# Substitutions in a minibinder against a Frankiaceae PhoU domain-containing protein

The target is a PhoU domain-containing protein from Frankiaceae.

Target sequence: MGDTSRLDAIAARLLTAERANRGVRHLANAAVEIGETVDTAGAVVILSEYRQAYREVHDVLTNGDPVDIVYLASRLDPS

Starting binder: MSKKKILRTFEKIMLKTIVVFNAGQMSPEEKKKLAEAIDDEDKADELIELVKKYGSDSAAFKRMKEFIN

Co-folded model of the target and the binder:
Amino acid sequence: MGDTSRLDAIAARLLTAERANRGVRHLANAAVEIGETVDTAGAVVILSEYRQAYREVHDVLTNGDPVDIVYLASRLDPS
Amino acid sequence: MSKKKILRTFEKIMLKTIVVFNAGQMSPEEKKKLAEAIDDEDKADELIELVKKYGSDSAAFKRMKEFIN
Repeated sequence: MGDTSRLDAIAARLLTAERANRGVRHLANAAVEIGETVDTAGAVVILSEYRQAYREVHDVLTNGDPVDIVYLASRLDPS
Repeated sequence: MSKKKILRTFEKIMLKTIVVFNAGQMSPEEKKKLAEAIDDEDKADELIELVKKYGSDSAAFKRMKEFIN
């Protein structure tokens, strides 16, 4: 109940951060292709948010009880 | 999908992003070695430990380069 809301937020943060990360990775690859320098300022923030969101997920999947683990895993891999 | 497989998926995304943002600091051979290391289960574990140990992406990247050389 309260844990489900927390787990939903944790999953959403990682999935949102993954989309942002994928976007900046595409931009970085495009810059490399045309010989431009990669803008790192925005990337630092996005990677920091990704690492933090990853750490939260890692903690639940490693230290959480089995019900929370199963729930969070299903949110991150709904197929 | 197991929790290990889920974690590995997001770990690889993180590693690949660090690599691409530092691509200008690598030779083509180093890029190939890092890409291969990210796909190797044991080496990926080591790379992730470096990312967890060092507080900045640039410090972690420096250690990742050292790891493959």

All structures and binding effects here are computed predictions, not measurements.

## Trial 1: F10→L/T17→G

The binder variant F10→L/T17→G is predicted to associate less readily than the starting binder, which remains the working design. Originally, F10 nestles against target L14, E18, Y50 and L76, while T17 hydrogen-bonds to target N21 and R25. The variant cannot be placed reliably. Losing the ring, the hydroxyl or both could be responsible.

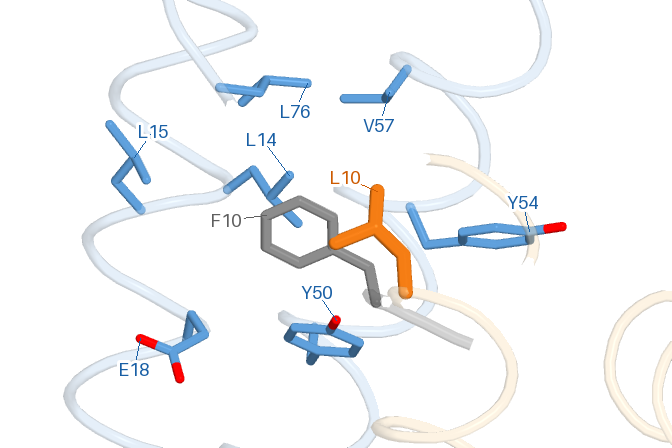
F10→L, with the old side chain gray, the new one orange, and target residues including L14, Y50 and L76 blue. Dashes in these pictures mark polar contacts in a single prediction; the text counts only contacts that most of the models share.

## Trial 2: I6→K

With I6→K in place, predicted binding falls sharply, leaving no dependable pose. Binder I6 rests on target A73 and L76, a nonpolar patch that probably cannot compensate for burying a charge.

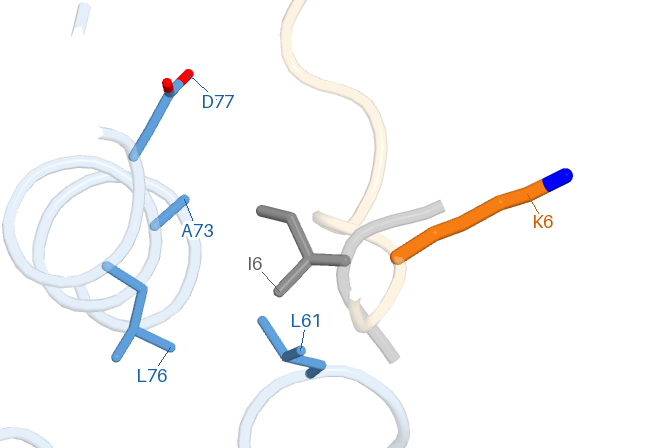
I6→K beside target L61, A73, L76 and D77.

## Trial 3: E11→F

The computed effect of E11→F on binding is a large reduction. Binder E11 lies against target Y54 and hydrogen-bonds to it. The new contacts are uncertain, but phenylalanine's side chain cannot make that bond, which may explain the loss.

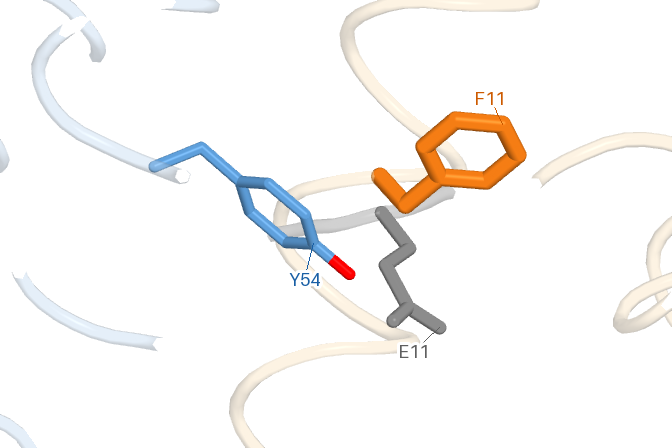
E11→F next to target Y54.

## Trial 4: D57→L

The D57→L variant is expected to associate far less readily than the working design. D57, in a binder loop, touches target L47 and forms a salt bridge with target R51. Leucine removes the charge and might also reshape the loop, but no trustworthy pose separates these explanations.

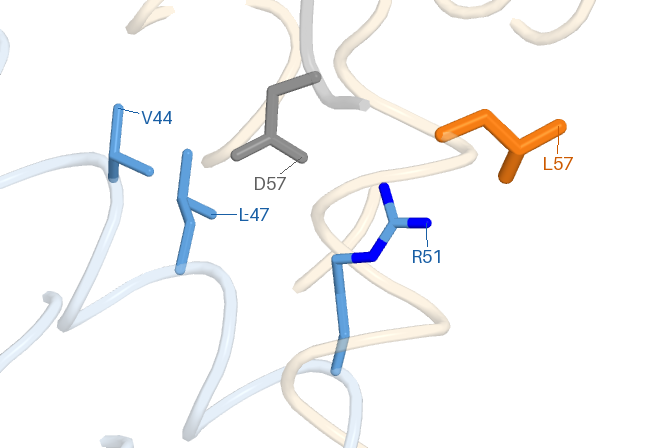
D57→L overlaid on the earlier pose, near target V44, L47 and R51.

## Trial 5: L7→F/I18→Y

With L7→F/I18→Y, modelled binding drops steeply. On the binder's first helix, L7 fits against target Y54, H58 and L61, and I18 meets target L47. Either aromatic replacement may be too bulky, though their placement is unresolved.

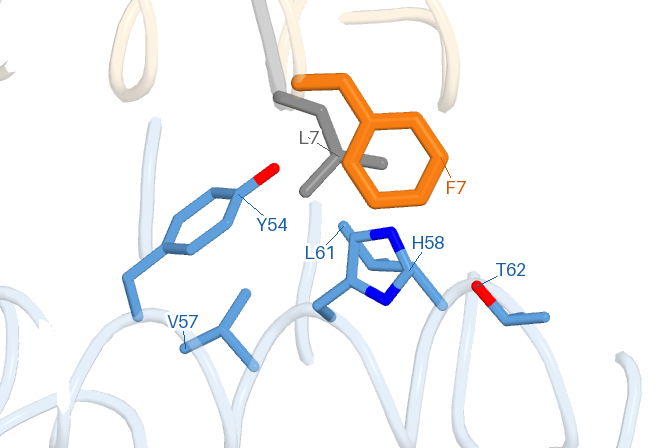
L7→F among target Y54, V57, H58, L61 and T62.

## Trial 6: L7→A/E11→F

The predicted effect of L7→A/E11→F is a large loss of binding, with no clear docking arrangement. Alanine would shorten the binder's reach toward target Y54, H58 and L61. However, E11→F is very damaging alone, so alanine's share is unknown.

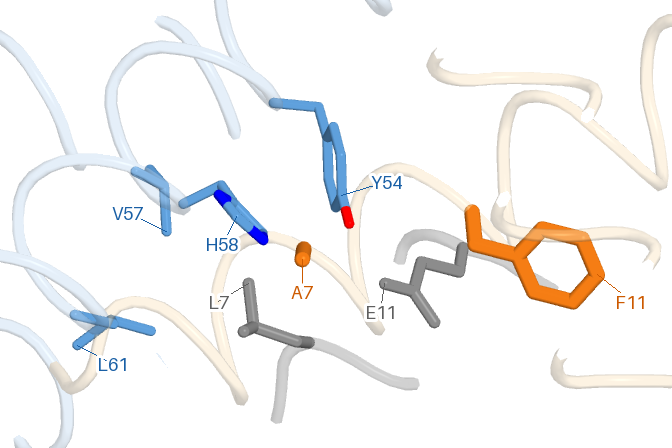
L7→A/E11→F superimposed on the earlier pose, with target Y54, V57, H58 and L61.

## Trial 7: L7→P/F21→W

The L7→P/F21→W variant is predicted to associate much less readily, and its position on the target is uncertain. Proline could distort the binder's first helix. Tryptophan could crowd the nonpolar patch of target V24, A28, V38 and A43 that binder F21 covers.

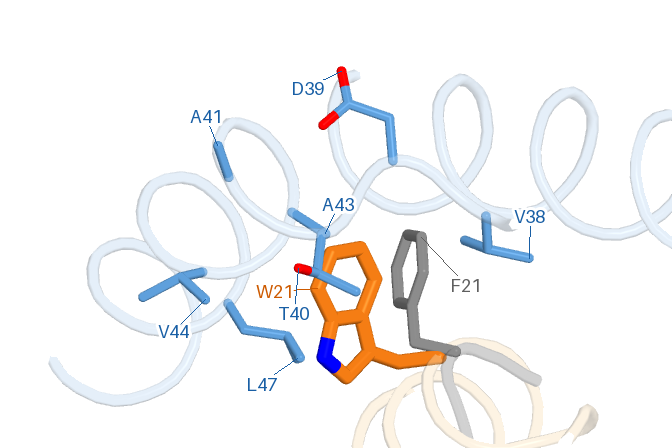
F21→W laid onto the earlier pose, near target V38, T40, A43 and V44.

## Trial 8: T17→I

With T17→I alone, computed binding falls heavily and no convincing pose emerges. Isoleucine keeps threonine's branching but is larger and has no hydroxyl. This suggests that target N21 and R25 favor a small hydrogen-bonding partner.

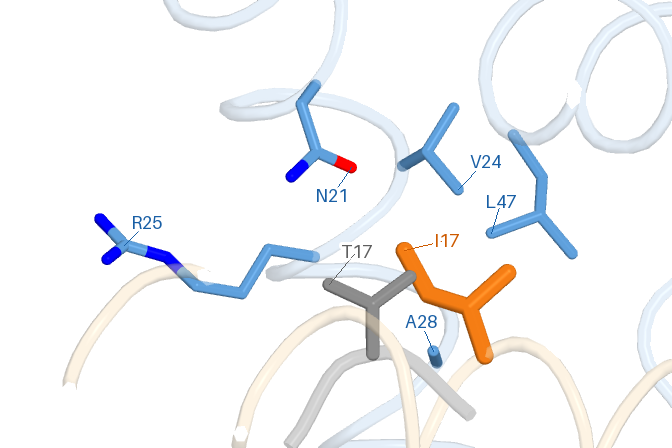
T17→I among target N21, V24, R25, A28 and L47.

## Trial 9: T17→G/S56→G

Judged against the working design, T17→G/S56→G brings a large reduction in predicted binding. Binder S56 only grazes target R51 from its loop, whereas T17 bonds to target N21 and R25. The new geometry is unclear, but lost hydrogen bonds and a floppier backbone are plausible costs.

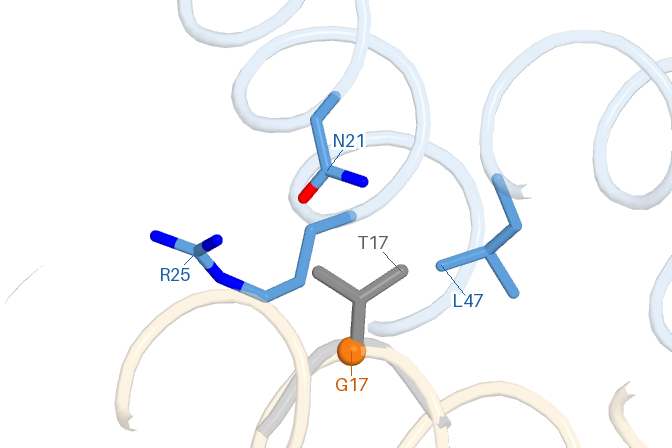
T17→G overlaid on the earlier pose, facing target N21, R25 and L47.

## Trial 10: E11→Q

The E11→Q variant is expected to associate less readily, a milder setback than with phenylalanine. Glutamine keeps glutamate's shape and can still hydrogen-bond, so target Y54 may prefer a charged acceptor. There is no reliable pose to check this against.

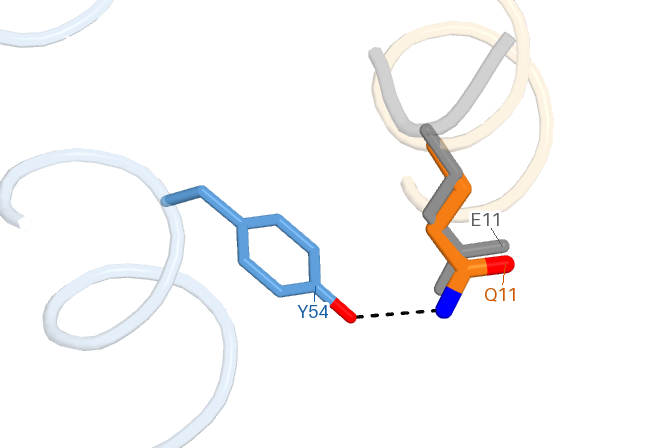
E11→Q beside target Y54.

## Trial 11: F10→Y/S56→A

With F10→Y/S56→A in place, predicted binding rises, and this becomes the working design. Binder Y10 keeps phenylalanine's contacts and adds a hydrogen bond to the backbone of target L76. Binder A56 settles against target L47 and R51. Either substitution could supply the gain.

Elsewhere, binder M1 reaches target P78, and a backbone hydrogen bond to target R51 passes from binder Y54 to binder K52. Binder D57 loses its contact with target L47 and its salt bridge, so that bridge appears dispensable here.

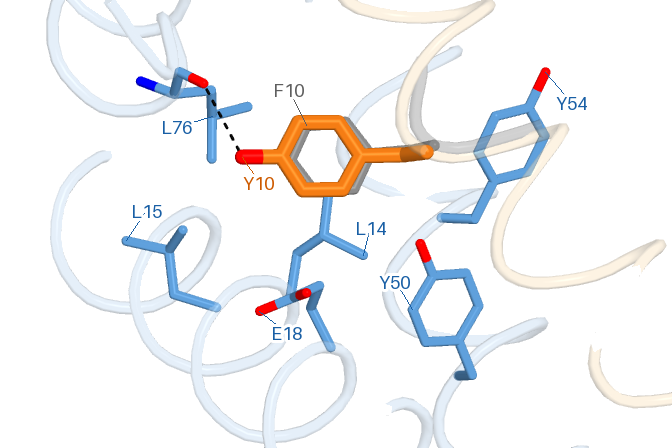
F10→Y among target L14, E18, Y50, Y54 and L76.

## Trial 12: L7→Q/F21→M

The modelled effect of L7→Q/F21→M, against the new working design, is a large reduction in binding. Glutamine puts a polar amide where leucine meets target Y54, H58 and L61, while methionine offers a flexible chain to the patch around target V38. Either might loosen the fit, but the resulting contacts are unknown.

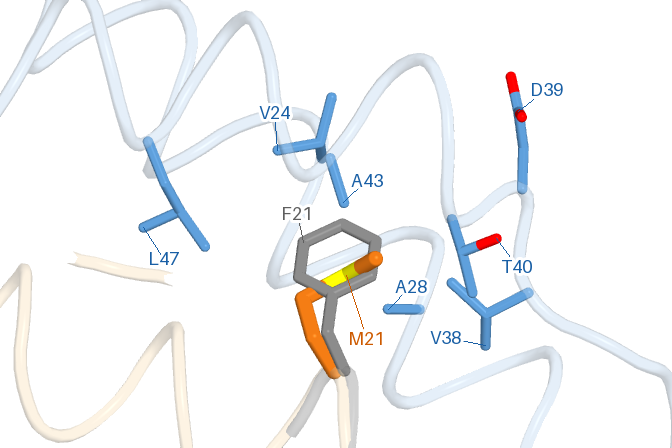
F21→M superimposed on the earlier pose, near target V24, A28, V38 and A43.

## Trial 13: I6→T/Y10→M

The I6→T/Y10→M variant is predicted to associate far less readily and has no well-defined pose. Threonine offers less nonpolar surface where I6 now touches target A73 and D77. Methionine gives up both the ring and the hydroxyl that can bond to target L76. Both changes may contribute.

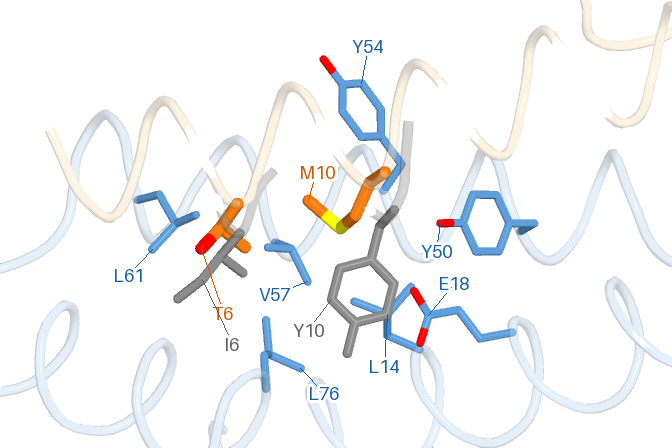
I6→T/Y10→M with target residues including L14, Y50, L61 and L76.

## Trial 14: T17→Y

With T17→Y, computed binding falls sharply. Tyrosine still touches target N21 and L47 but loses threonine's hydrogen bond to N21. Binder Y10 also stops packing against target E18 and Y50, and binder M1 loses its backbone bond to target D77. The bulky ring seems to disturb how the whole helix sits.

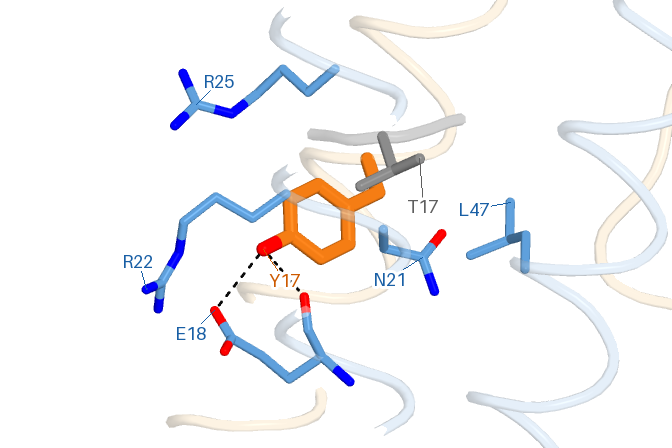
T17→Y beside target E18, N21, R22, R25 and L47.

## Trial 15: T17→I/A23→G

The expected effect of T17→I/A23→G is much weaker binding, without a credible pose. Glycine removes the methyl group of binder A23, a loop residue touching target V32. Since T17→I is costly alone in trial 8, it may be enough to explain this result.

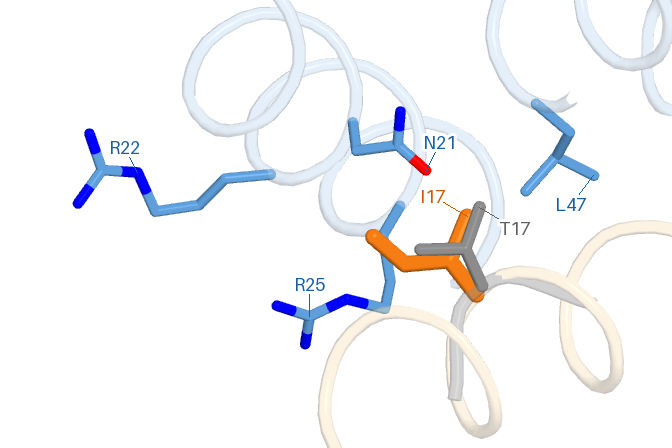
T17→I laid onto the earlier pose, with target N21, R22, R25 and L47.

## Trial 16: L7→K/A56→L

The L7→K/A56→L variant is modelled as associating far less readily. Lysine brings charge to leucine's site by target Y54, H58 and L61, and enlarging binder A56 may crowd target L47 and R51. With the placement uncertain, neither can be singled out.

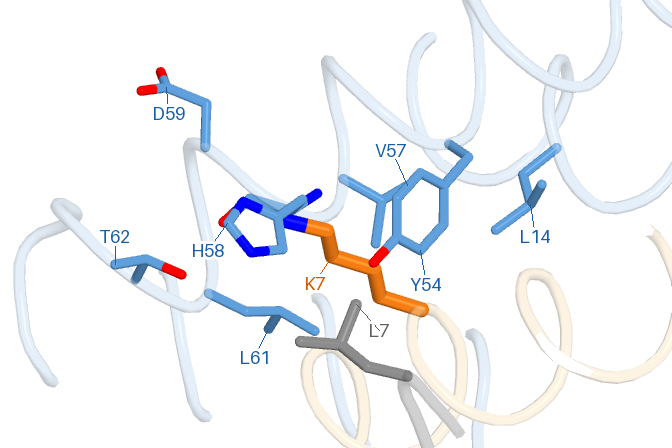
L7→K overlaid on the earlier pose, near target Y54, V57, H58 and L61.

## Trial 17: Y10→I/T17→I

With Y10→I/T17→I in place, predicted binding drops steeply and the interface is unresolved. Both positions lose a hydroxyl, presumably sacrificing their hydrogen bonds to target L76 and N21. Binder position 10 also loses its ring beside target L14 and Y50.

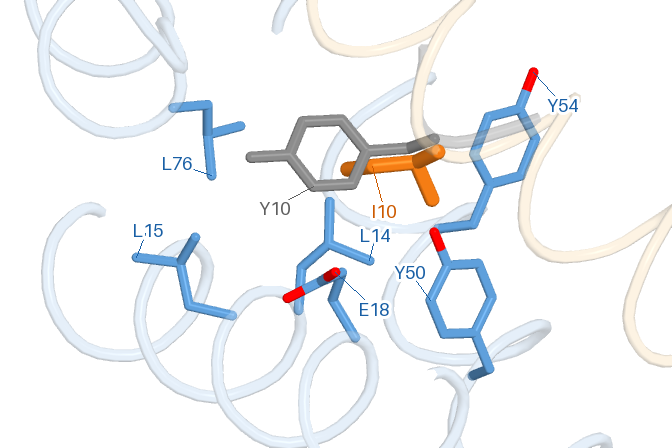
Y10→I superimposed on the earlier pose, among target L14, E18, Y50 and L76.

## Trial 18: F21→I/K52→H

The computed effect of F21→I/K52→H on binding is an improvement, and both substitutions join the working design. Binder I21 keeps contact with target V38 and A43 but gives up V24 and A28. On the binder's third helix, H52 retains the backbone bond to target R51 and adds packing against target Y54. Binder Y10 also gains target Y54 while losing E18.

Better coverage of that target tyrosine may outweigh the lost contacts, though neither substitution is tested alone.

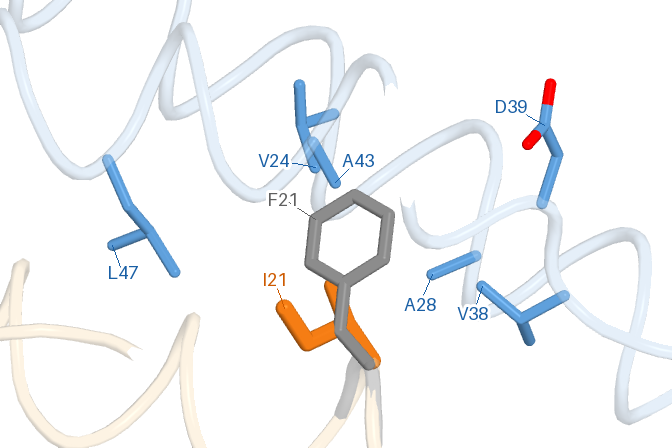
F21→I beside target V24, A28, V38 and A43.

## Trial 19: I13→W

The I13→W variant is predicted to associate far more readily and becomes the working design. On the first helix, I13 touches target E18 and Y50. W13 keeps E18, trades Y50 for target R25, and gains a hydrogen bond to R25 involving the backbone. Binder I6 also regains target L76, and binder T17 reaches target V24.

The broad indole probably suits the long glutamate and arginine side chains, and may help seat the helix.

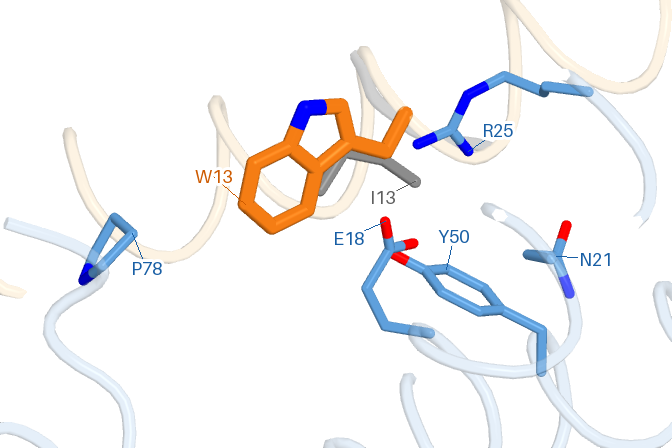
I13→W among target E18, N21, R25, Y50 and P78.

## What this target wants from a binder

The best design overall carries F10→Y/I13→W/F21→I/K52→H/S56→A. It has a confidently modelled interface and is predicted to bind far better than the starting binder.

Final sequence: MSKKKILRTYEKWMLKTIVVINAGQMSPEEKKKLAEAIDDEDKADELIELVHKYGADSAAFKRMKEFIN

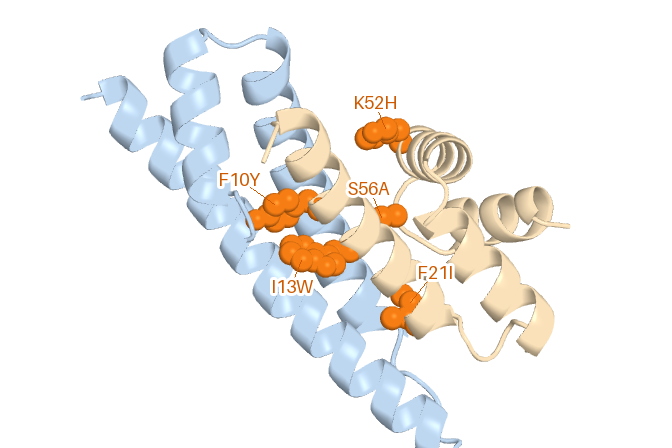
The final complex, with the target pale blue, the binder pale orange, and side chains that differ from the start as orange spheres.

The predictions favor an interface carried mainly by the binder's first helix. They favor aliphatic side chains at binder I6 and L7, facing target A73 and L76 and target Y54, H58 and L61 respectively. Aromatics suit the middle, where binder Y10 bonds to the backbone of target L76 and binder W13 covers target E18 and R25. Tryptophan at 13 is the only gain isolated to one substitution.

The favored polar residues are binder E11, paired with target Y54, and the small T17, paired with target N21 and R25. Binder position 21 accommodates phenylalanine or isoleucine against target V38 and A43. Beyond that helix, binder H52 and A56 add packing around target L47, R51 and Y54, although each arrives with another substitution.

The predictions argue most directly against lysine at binder position 6, phenylalanine or glutamine at 11, larger side chains at 17, and leucine at 57 in the starting loop. Every variant replacing binder L7 also fares much worse, but always with a second change, so the case for keeping that leucine is less direct.